# Nanobody mutations at the interface with EngB

The target is the probable GTP-binding protein EngB from the Parcubacteria group.

Target sequence: MQRNSKPKKKASRKLGLPPRTTKHFKPSTAAGVQVKFSRGINGTDSILLDPKPQIAFVGRSNVGKSSTINAILGAVVARTSSTPGKTQEINFFEVGGKGYFVDLPGYGYARMTDEAKDKIRKHIAWYITSGEAKPKMLVLILDARVGATEHDRELIGLARQEGHPLLIIANKIDKLSGNDRPKVMTKLVEEFPDADIIQFSASKKDNVTLVRKMLFGLLGIK

Starting nanobody binder, numbered sequentially along its chain like the target: EVQLVESGGGLVQTGGSLRLSCTASGSISSFLYMGWYRQVPGTQYELVAGIFSKGNTIYEDSVKGRFTISRDNAKNTLYLQMNSLKPEDTGMYYCAGSTPGNVGFSWGQGTQVTVSS

The two are predicted to dock like this:
Amino acid sequence: MQRNSKPKKKASRKLGLPPRTTKHFKPSTAAGVQVKFSRGINGTDSILLDPKPQIAFVGRSNVGKSSTINAILGAVVARTSSTPGKTQEINFFEVGGKGYFVDLPGYGYARMTDEAKDKIRKHIAWYITSGEAKPKMLVLILDARVGATEHDRELIGLARQEGHPLLIIANKIDKLSGNDRPKVMTKLVEEFPDADIIQFSASKKDNVTLVRKMLFGLLGIK
Amino acid sequence: EVQLVESGGGLVQTGGSLRLSCTASGSISSFLYMGWYRQVPGTQYELVAGIFSKGNTIYEDSVKGRFTISRDNAKNTLYLQMNSLKPEDTGMYYCAGSTPGNVGFSWGQGTQVTVSS
Repeated sequence: MQRNSKPKKKASRKLGLPPRTTKHFKPSTAAGVQVKFSRGINGTDSILLDPKPQIAFVGRSNVGKSSTINAILGAVVARTSSTPGKTQEINFFEVGGKGYFVDLPGYGYARMTDEAKDKIRKHIAWYITSGEAKPKMLVLILDARVGATEHDRELIGLARQEGHPLLIIANKIDKLSGNDRPKVMTKLVEEFPDADIIQFSASKKDNVTLVRKMLFGLLGIK
Repeated sequence: EVQLVESGGGLVQTGGSLRLSCTASGSISSFLYMGWYRQVPGTQYELVAGIFSKGNTIYEDSVKGRFTISRDNAKNTLYLQMNSLKPEDTGMYYCAGSTPGNVGFSWGQGTQVTVSS
């Protein structure tokens, strides 16, 4: 017995939305979750000994990493740009008093010198491989239009080598045509069979609530 | 186009159990994420449980420890084992999932679960 809330078979399949109520979740606000900046670090620091769990975010510059962090948190805490040529810190944001979102510096910023790019890549690799950080999840954000680059593959390899759980967020999925989306996502799934992969749009809020629930759960947030 | 069909709903007393099944017309392994959602008429859908392609799971707090989501790729079926049912669990339960070609969800038609006092 399928009553008023029953999805229309044909229409729902084409639109990808439930009939009648077009939302797949309750409102996506993050009301009631306190987020505050704790500190930025450049290497070994006492915060790495804090028993609170960490969710670490990594990705090339301009993939929308800051926008993704902000969308998941429901607050504007991460910044989308930094001064070219300046070494960026690893920034810890305390979430609900229960854990950290760790914002790793973006790599591959085109306006940086080669030396600055190398320093950032080494800084990220240090976080992943040093054994001092123990993230519950490493979140790699990539631009779905571009797919995984060689630097992304290198980071995925390091995460696998070190045994870090990995989530790949294919951001900006809204910028792909309906014909291109399956091709891009199928290629990513085939290339990285050991990682969870999810289509995502920070700007259109596609799957934001789903990812928030997953990551907040890892931090022990209800 | 993958179609999802739920079954296993029904009437059960408080404290009872039900097992919901969701069968796919195509390969369930193509889903990046699948989940069970529920709705009481006149309300918004809410997540009950979800499972990612590699097996990571999520649960709404009110069902954690009582419900278990699982997939059987060989049978093309997603399951929700529902134990220690409460009247608050009453609602229409939908199977839904995200595929590479569909950023939103493909939705089933729903199966009614009614938990009596």

All structures and outcomes here are computed predictions, and none has been tested by experiment.

1. In the binder's CDR3, P100 rests against target helix residues P182 and M185, while F105 shares a backbone hydrogen bond with target G16. Is the P100Y/F105W mutant predicted to gain or lose affinity? It loses a great deal, and the model cannot place it reliably on the target. Both new side chains are bulkier and may crowd the interface, but this pair cannot show which is responsible.

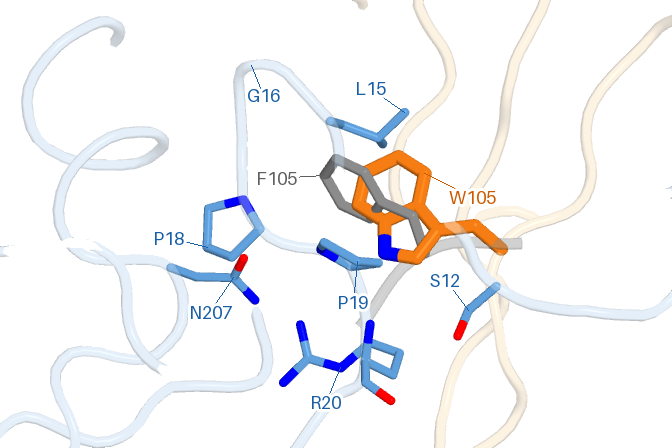
F105W near target L15, G16 and P18, with the old side chain in gray, the new one in orange and target residues in blue. Throughout, dashed lines are the polar contacts of just the one model drawn; the text follows the consensus of the predictions, so the two can differ.

2. The binder's F52, in CDR2, lies against target D196, I198, L210 and M214, and P100 touches target P182 and M185. How does F52Y/P100D stack up against the best design so far? It falls far behind in predicted binding, with no dependable binding arrangement. Each mutation brings a polar group to a largely hydrophobic contact, so either could be costly.

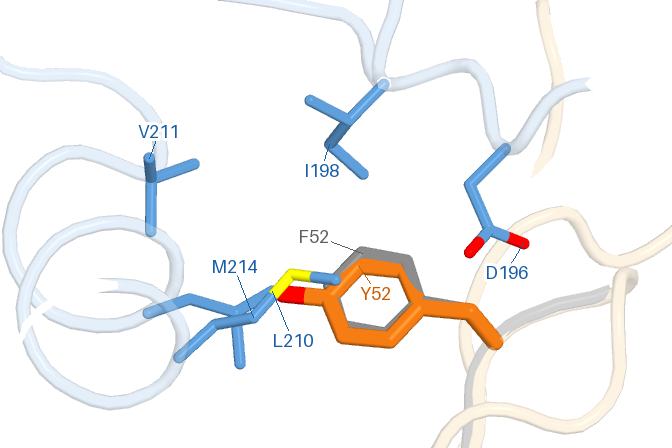
F52Y laid onto the earlier design's pose, near target D196, I198, L210 and M214.

3. The binder's G104, in CDR3, only grazes target G16. Does G104E enhance predicted binding? No, it reduces it sharply, and the complex becomes uncertain. Replacing glycine adds a side chain and restricts the backbone, which may unsettle CDR3 in this particular design. The faint original contact does not explain so large a loss.

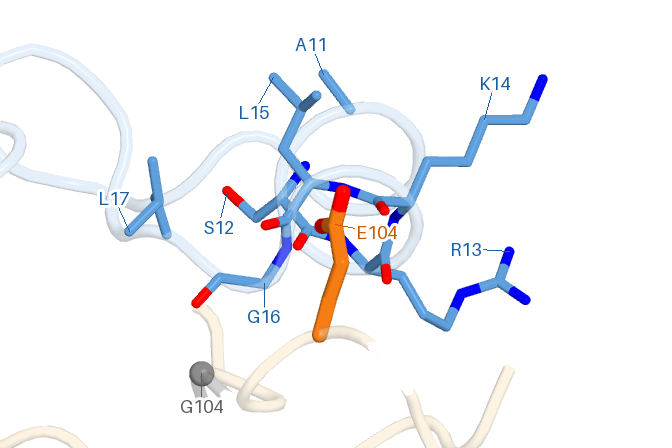
G104E laid onto the earlier design's pose, near target K14, L15 and G16.

4. In CDR2, the binder's K54 runs along target D194, A195 and D196, with a backbone hydrogen bond to D196. Its neighbor N56 also hydrogen-bonds to D196 and touches target M214. What impact does K54R/N56S have on predicted binding strength? Essentially none, so the starting design stays. In a shifted pose, R54 forms a salt bridge with D196 and hydrogen-bonds to the target backbone at P193 and D194. S56 keeps the bond to D196 but leaves M214. The gains and losses may simply balance.

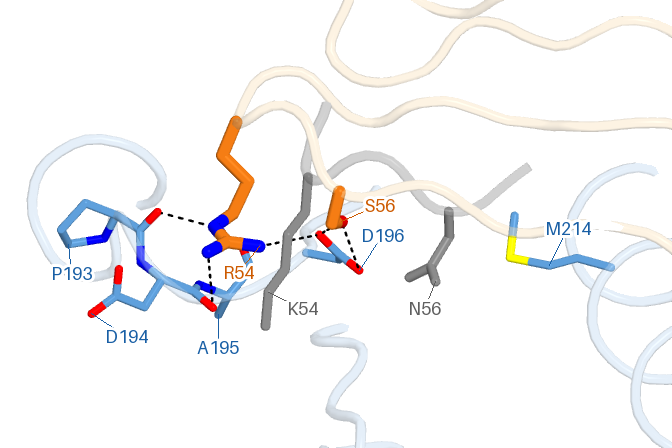
K54R/N56S beside target P193, D194, A195, D196 and M214.

5. Suppose P100Y is made alone, replacing the binder proline that meets target P182 and M185. Would that be an upgrade for predicted binding? No, a severe downgrade, with no trustworthy pose. This mutation is therefore enough to produce a loss like that of mutant 1, leaving the effect of F105W unknown. Proline probably offers a compact hydrophobic contact and a fixed loop bend that neither tyrosine nor aspartate would reproduce.

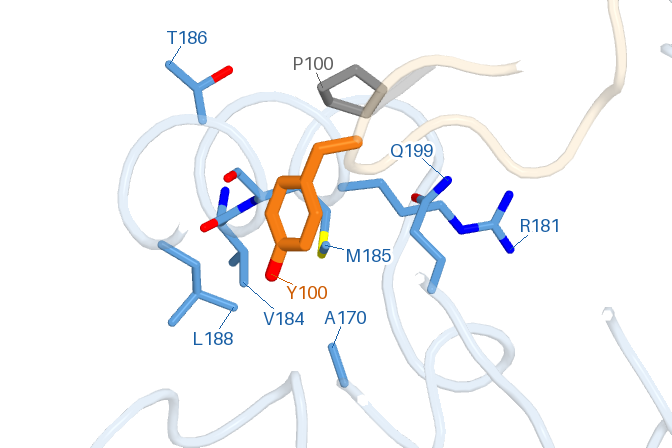
P100Y laid onto the earlier design's pose, near target R181, M185 and T186.

6. The binder's Y59, in CDR2, makes only a glancing contact with target K213. Is Y59R expected to gain or lose affinity? It loses heavily, and the model finds no convincing placement. The contacts do not account for this. Tyrosine may support the nanobody's own structure, or added positive charge may be unwelcome near K213.

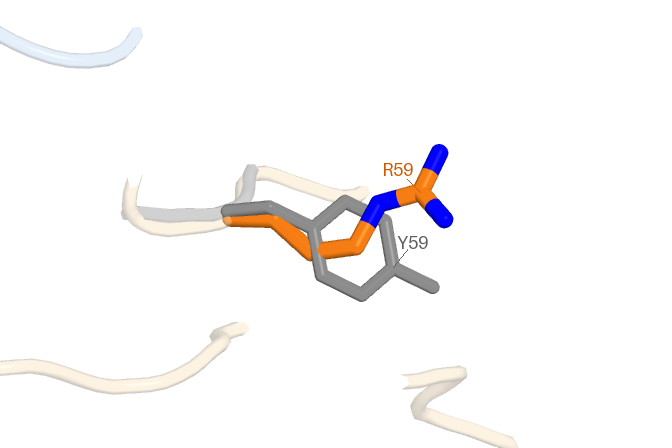
Y59R laid onto the earlier design's pose, with no target residue close enough to be drawn.

7. F52Y alone adds a hydroxyl to the binder ring that sits against target D196, I198, L210 and M214. How does this mutant compare with the best design so far? It is far behind in predicted binding and has no reliable pose. The hydroxyl both lengthens the side chain and needs a hydrogen-bond partner, which this mostly nonpolar patch may not accommodate. F52Y could thus account for the loss in mutant 2 without any help from P100D.

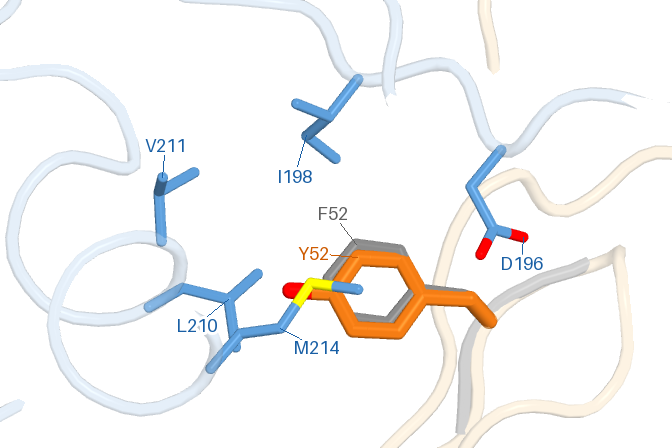
F52Y laid onto the earlier design's pose, near target I198, L210, V211 and M214.

8. F52D puts a short acidic side chain in place of the same binder ring, amid target D196, I198, L210 and M214. Does it enhance predicted binding? No, it greatly reduces it, again leaving the complex unresolved. Aspartate would give up the hydrophobic contact and bring negative charge close to D196, both likely penalties.

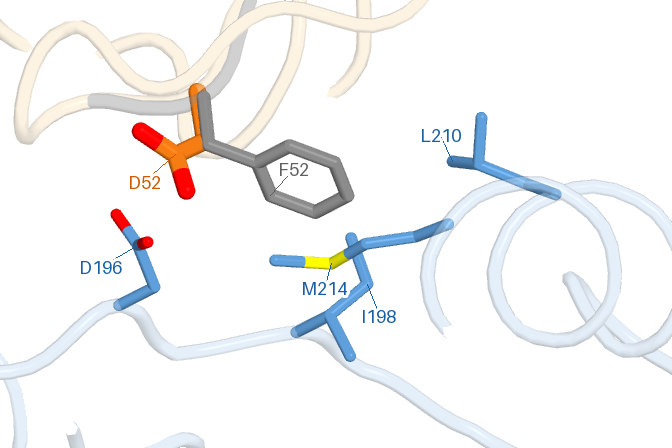
F52D laid onto the earlier design's pose, near target D196, I198, L210 and M214.

9. The binder's Y33, in CDR1, leans on target L210, and G104 brushes target G16. What does Y33V/G104E do to predicted binding strength? It increases it, and this mutant becomes the best design so far, with both mutations carried forward. V33 only lightly meets target I198 and L210, and E104 has no lasting target contact. However, the pose shifts: binder framework residues Q44 and Y45 reach target F25, and Y45 forms a backbone hydrogen bond with target H24. Since G104E alone was harmful, Y33V evidently changes the picture, perhaps by making room for the nanobody to reseat. Whether it would help alone is untested.

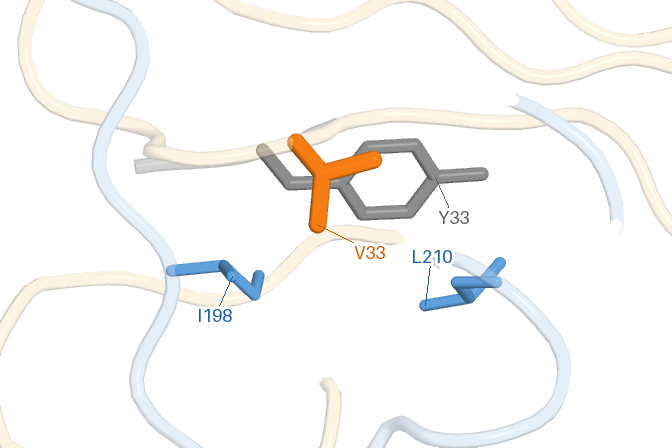
Y33V beside target I198 and L210.

10. The binder's F52 now touches target D196, L210 and M214. K54 follows target D194 to D196 and hydrogen-bonds to P193 and D196. Would swapping in F52L/K54N be an upgrade for predicted binding? No, more of a wash, and it is not kept. The pose shifts, and L52 trades L210 for target I198. N54 retains both hydrogen bonds and adds one to the backbone of A195, but lies against less of the loop. Both mutations may be neutral, or their effects may offset each other.

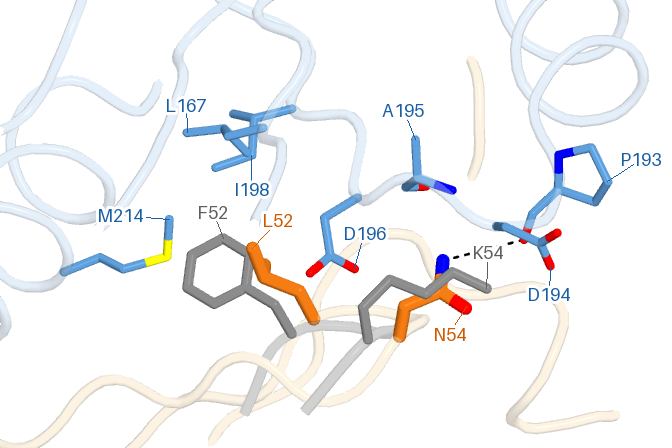
F52L/K54N near target P193 to D196, I198 and M214.

11. K54R alone keeps the positive charge of the binder lysine that lines target D194 to D196 and bonds to P193 and D196. Is this mutant predicted to gain or lose affinity? Neither; it is about level, and K54 stays. R54 preserves the contacts along D194 to D196 and its backbone hydrogen bond to D196, but drops the bond to P193. That backbone bond does not rely on a particular side chain, which may explain the tolerance.

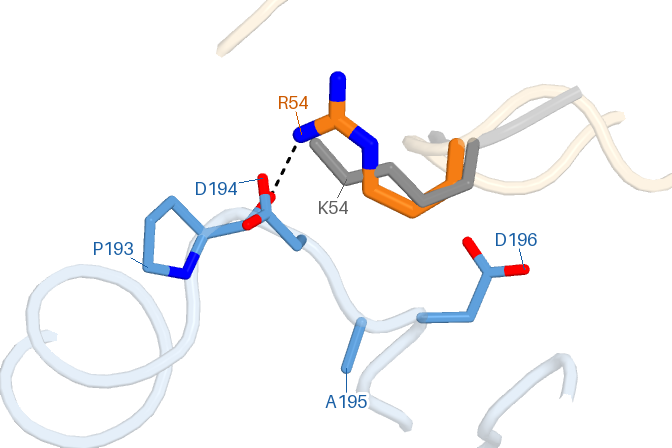
K54R beside target P193, D194, A195 and D196.

12. The binder's K54 lies along target P193 to D196, while G101 in CDR3 makes a backbone hydrogen bond to target Q199. Where does K54Y/G101R stand against the best design so far? Far behind in predicted binding, with no credible pose. Arginine could distort the glycine-containing stretch that holds Q199, or tyrosine could fit poorly against the acidic loop. The two effects cannot be separated here.

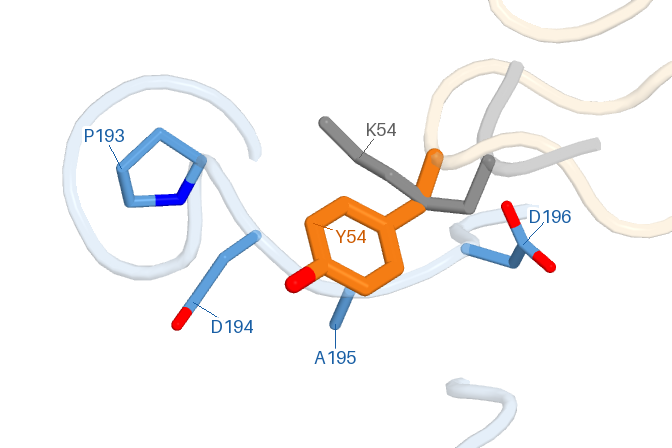
K54Y near target P193, D194, A195 and D196.

13. In the current design, the binder's S98, in CDR3, has just a faint contact with target Q199. Does S98I enhance predicted binding? No, it reduces it markedly. I98 reaches target L210 and K213, but the pose shifts. The binder loses its salt bridge from E60 to K213, along with the contacts of L32 with Q199 and V103 with target I173. The larger, branched side chain seems to win a local contact by displacing several others.

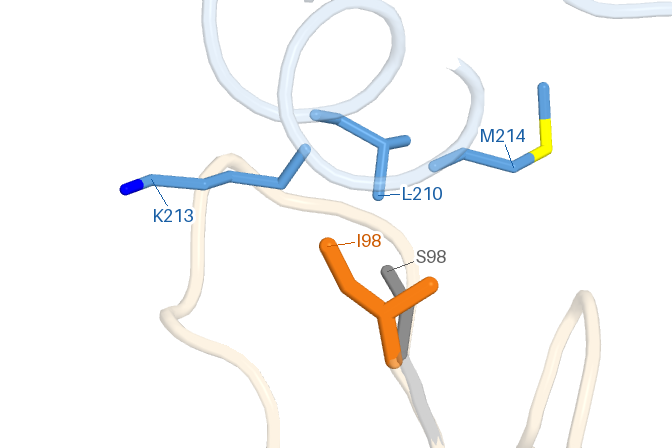
S98I near target L210, K213 and M214, with the old binder laid onto the new pose.

14. The binder's N56 hydrogen-bonds to target D196 and touches target M214. What is the impact of N56D on predicted binding strength? It decreases. D56 still touches both residues, but now puts two negative charges close together. The pose shifts, and binder Q44 loses target F25 and K26, while Y45 loses its backbone bond to target H24. Repulsion is the likely cause, since neutral serine kept the hydrogen bond in mutant 4.

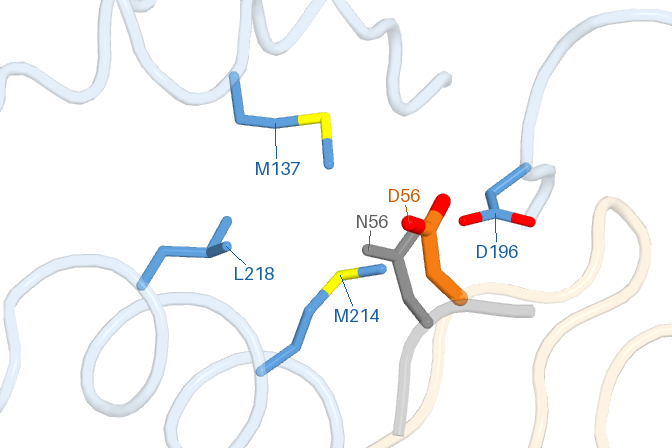
N56D near target D196 and M214.

15. The binder's I58, in CDR2, rests on target helix residues L210, K213 and M214, and V103, in CDR3, contacts target I173, Q199 and D206. Would I58K/V103G be an upgrade for predicted binding? No, a major downgrade. The nanobody takes a different pose, with K58 against target T44, D45, S46 and L49, and G103 only skimming target K134. Losing two branched hydrophobic side chains, while adding positive charge near K213, probably undermines the original site. Neither mutation can be singled out.

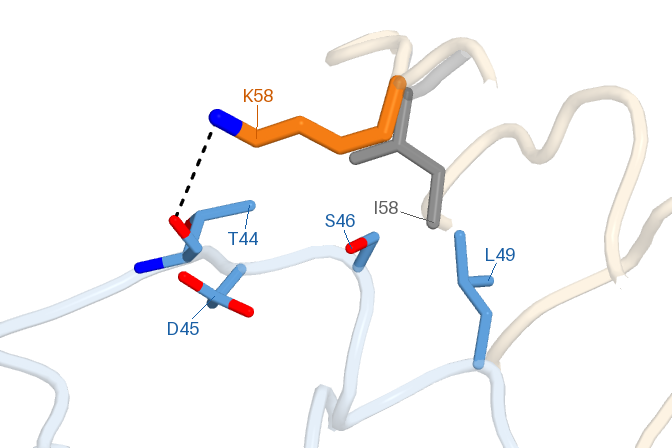
I58K near target T44, D45, S46 and L49, with the old binder laid onto the new pose.

16. F52L alone replaces the binder ring touching target D196, L210 and M214 with an aliphatic side chain. Is it predicted to gain or lose affinity? It gains, and the mutation is kept. L52 holds on to D196 and M214 and exchanges L210 for target I198. In the binder's framework, Y45 picks up target P19, and Y94 and W107 pick up target P18. Leucine stays hydrophobic, unlike aspartate, and is more compact than phenylalanine or tyrosine, so it may seat better. The result also suggests that K54N offset this benefit in mutant 10.

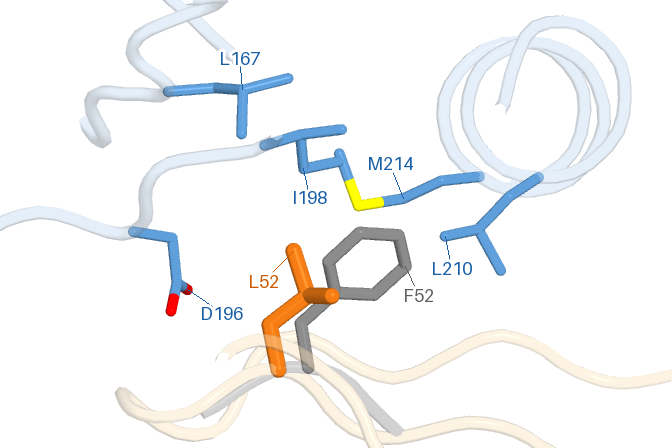
F52L among target L167, D196, I198, L210 and M214.

The best design overall is Y33V/F52L/G104E. It is predicted to bind far better than the starting nanobody, though confidence in its modelled interface is only moderate.

Final sequence: EVQLVESGGGLVQTGGSLRLSCTASGSISSFLVMGWYRQVPGTQYELVAGILSKGNTIYEDSVKGRFTISRDNAKNTLYLQMNSLKPEDTGMYYCAGSTPGNVEFSWGQGTQVTVSS

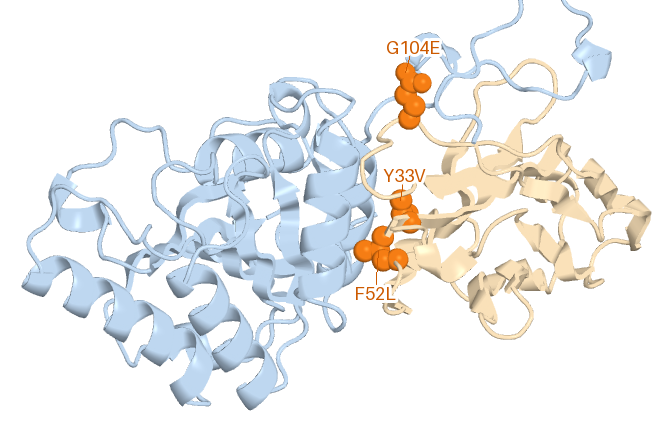
The final complex, with the target in pale blue, the binder in pale orange and the side chains that differ from the start as orange spheres.

The predictions favor nonpolar side chains against the target patch formed by I198, L210 and M214. Leucine is the best residue tried at binder position 52, with I58 alongside and V33 favored in combination with E104. Around target D196, they favor hydrogen bonds from binder S53, K54 and N56. Position 54 accepts lysine or arginine, and position 56 appears to need a neutral polar side chain.

In the binder's CDR3, the predictions favor a small S98, proline at 100 against target M185, and preserving the backbone bonds from T99, G101 and N102 to target Q199, with V103 against target I173. The framework also carries part of the modelled interface: binder Q44, Y45, E46 and W107 meet the target around P18 and H24 to K26, and binder E60 pairs with target K213.

The changes the predictions discourage in the binder are tyrosine or aspartate at 52, negative charge at 56, extra bulk at 98 or 100, arginine at 59, and glutamate at 104 while Y33 remains.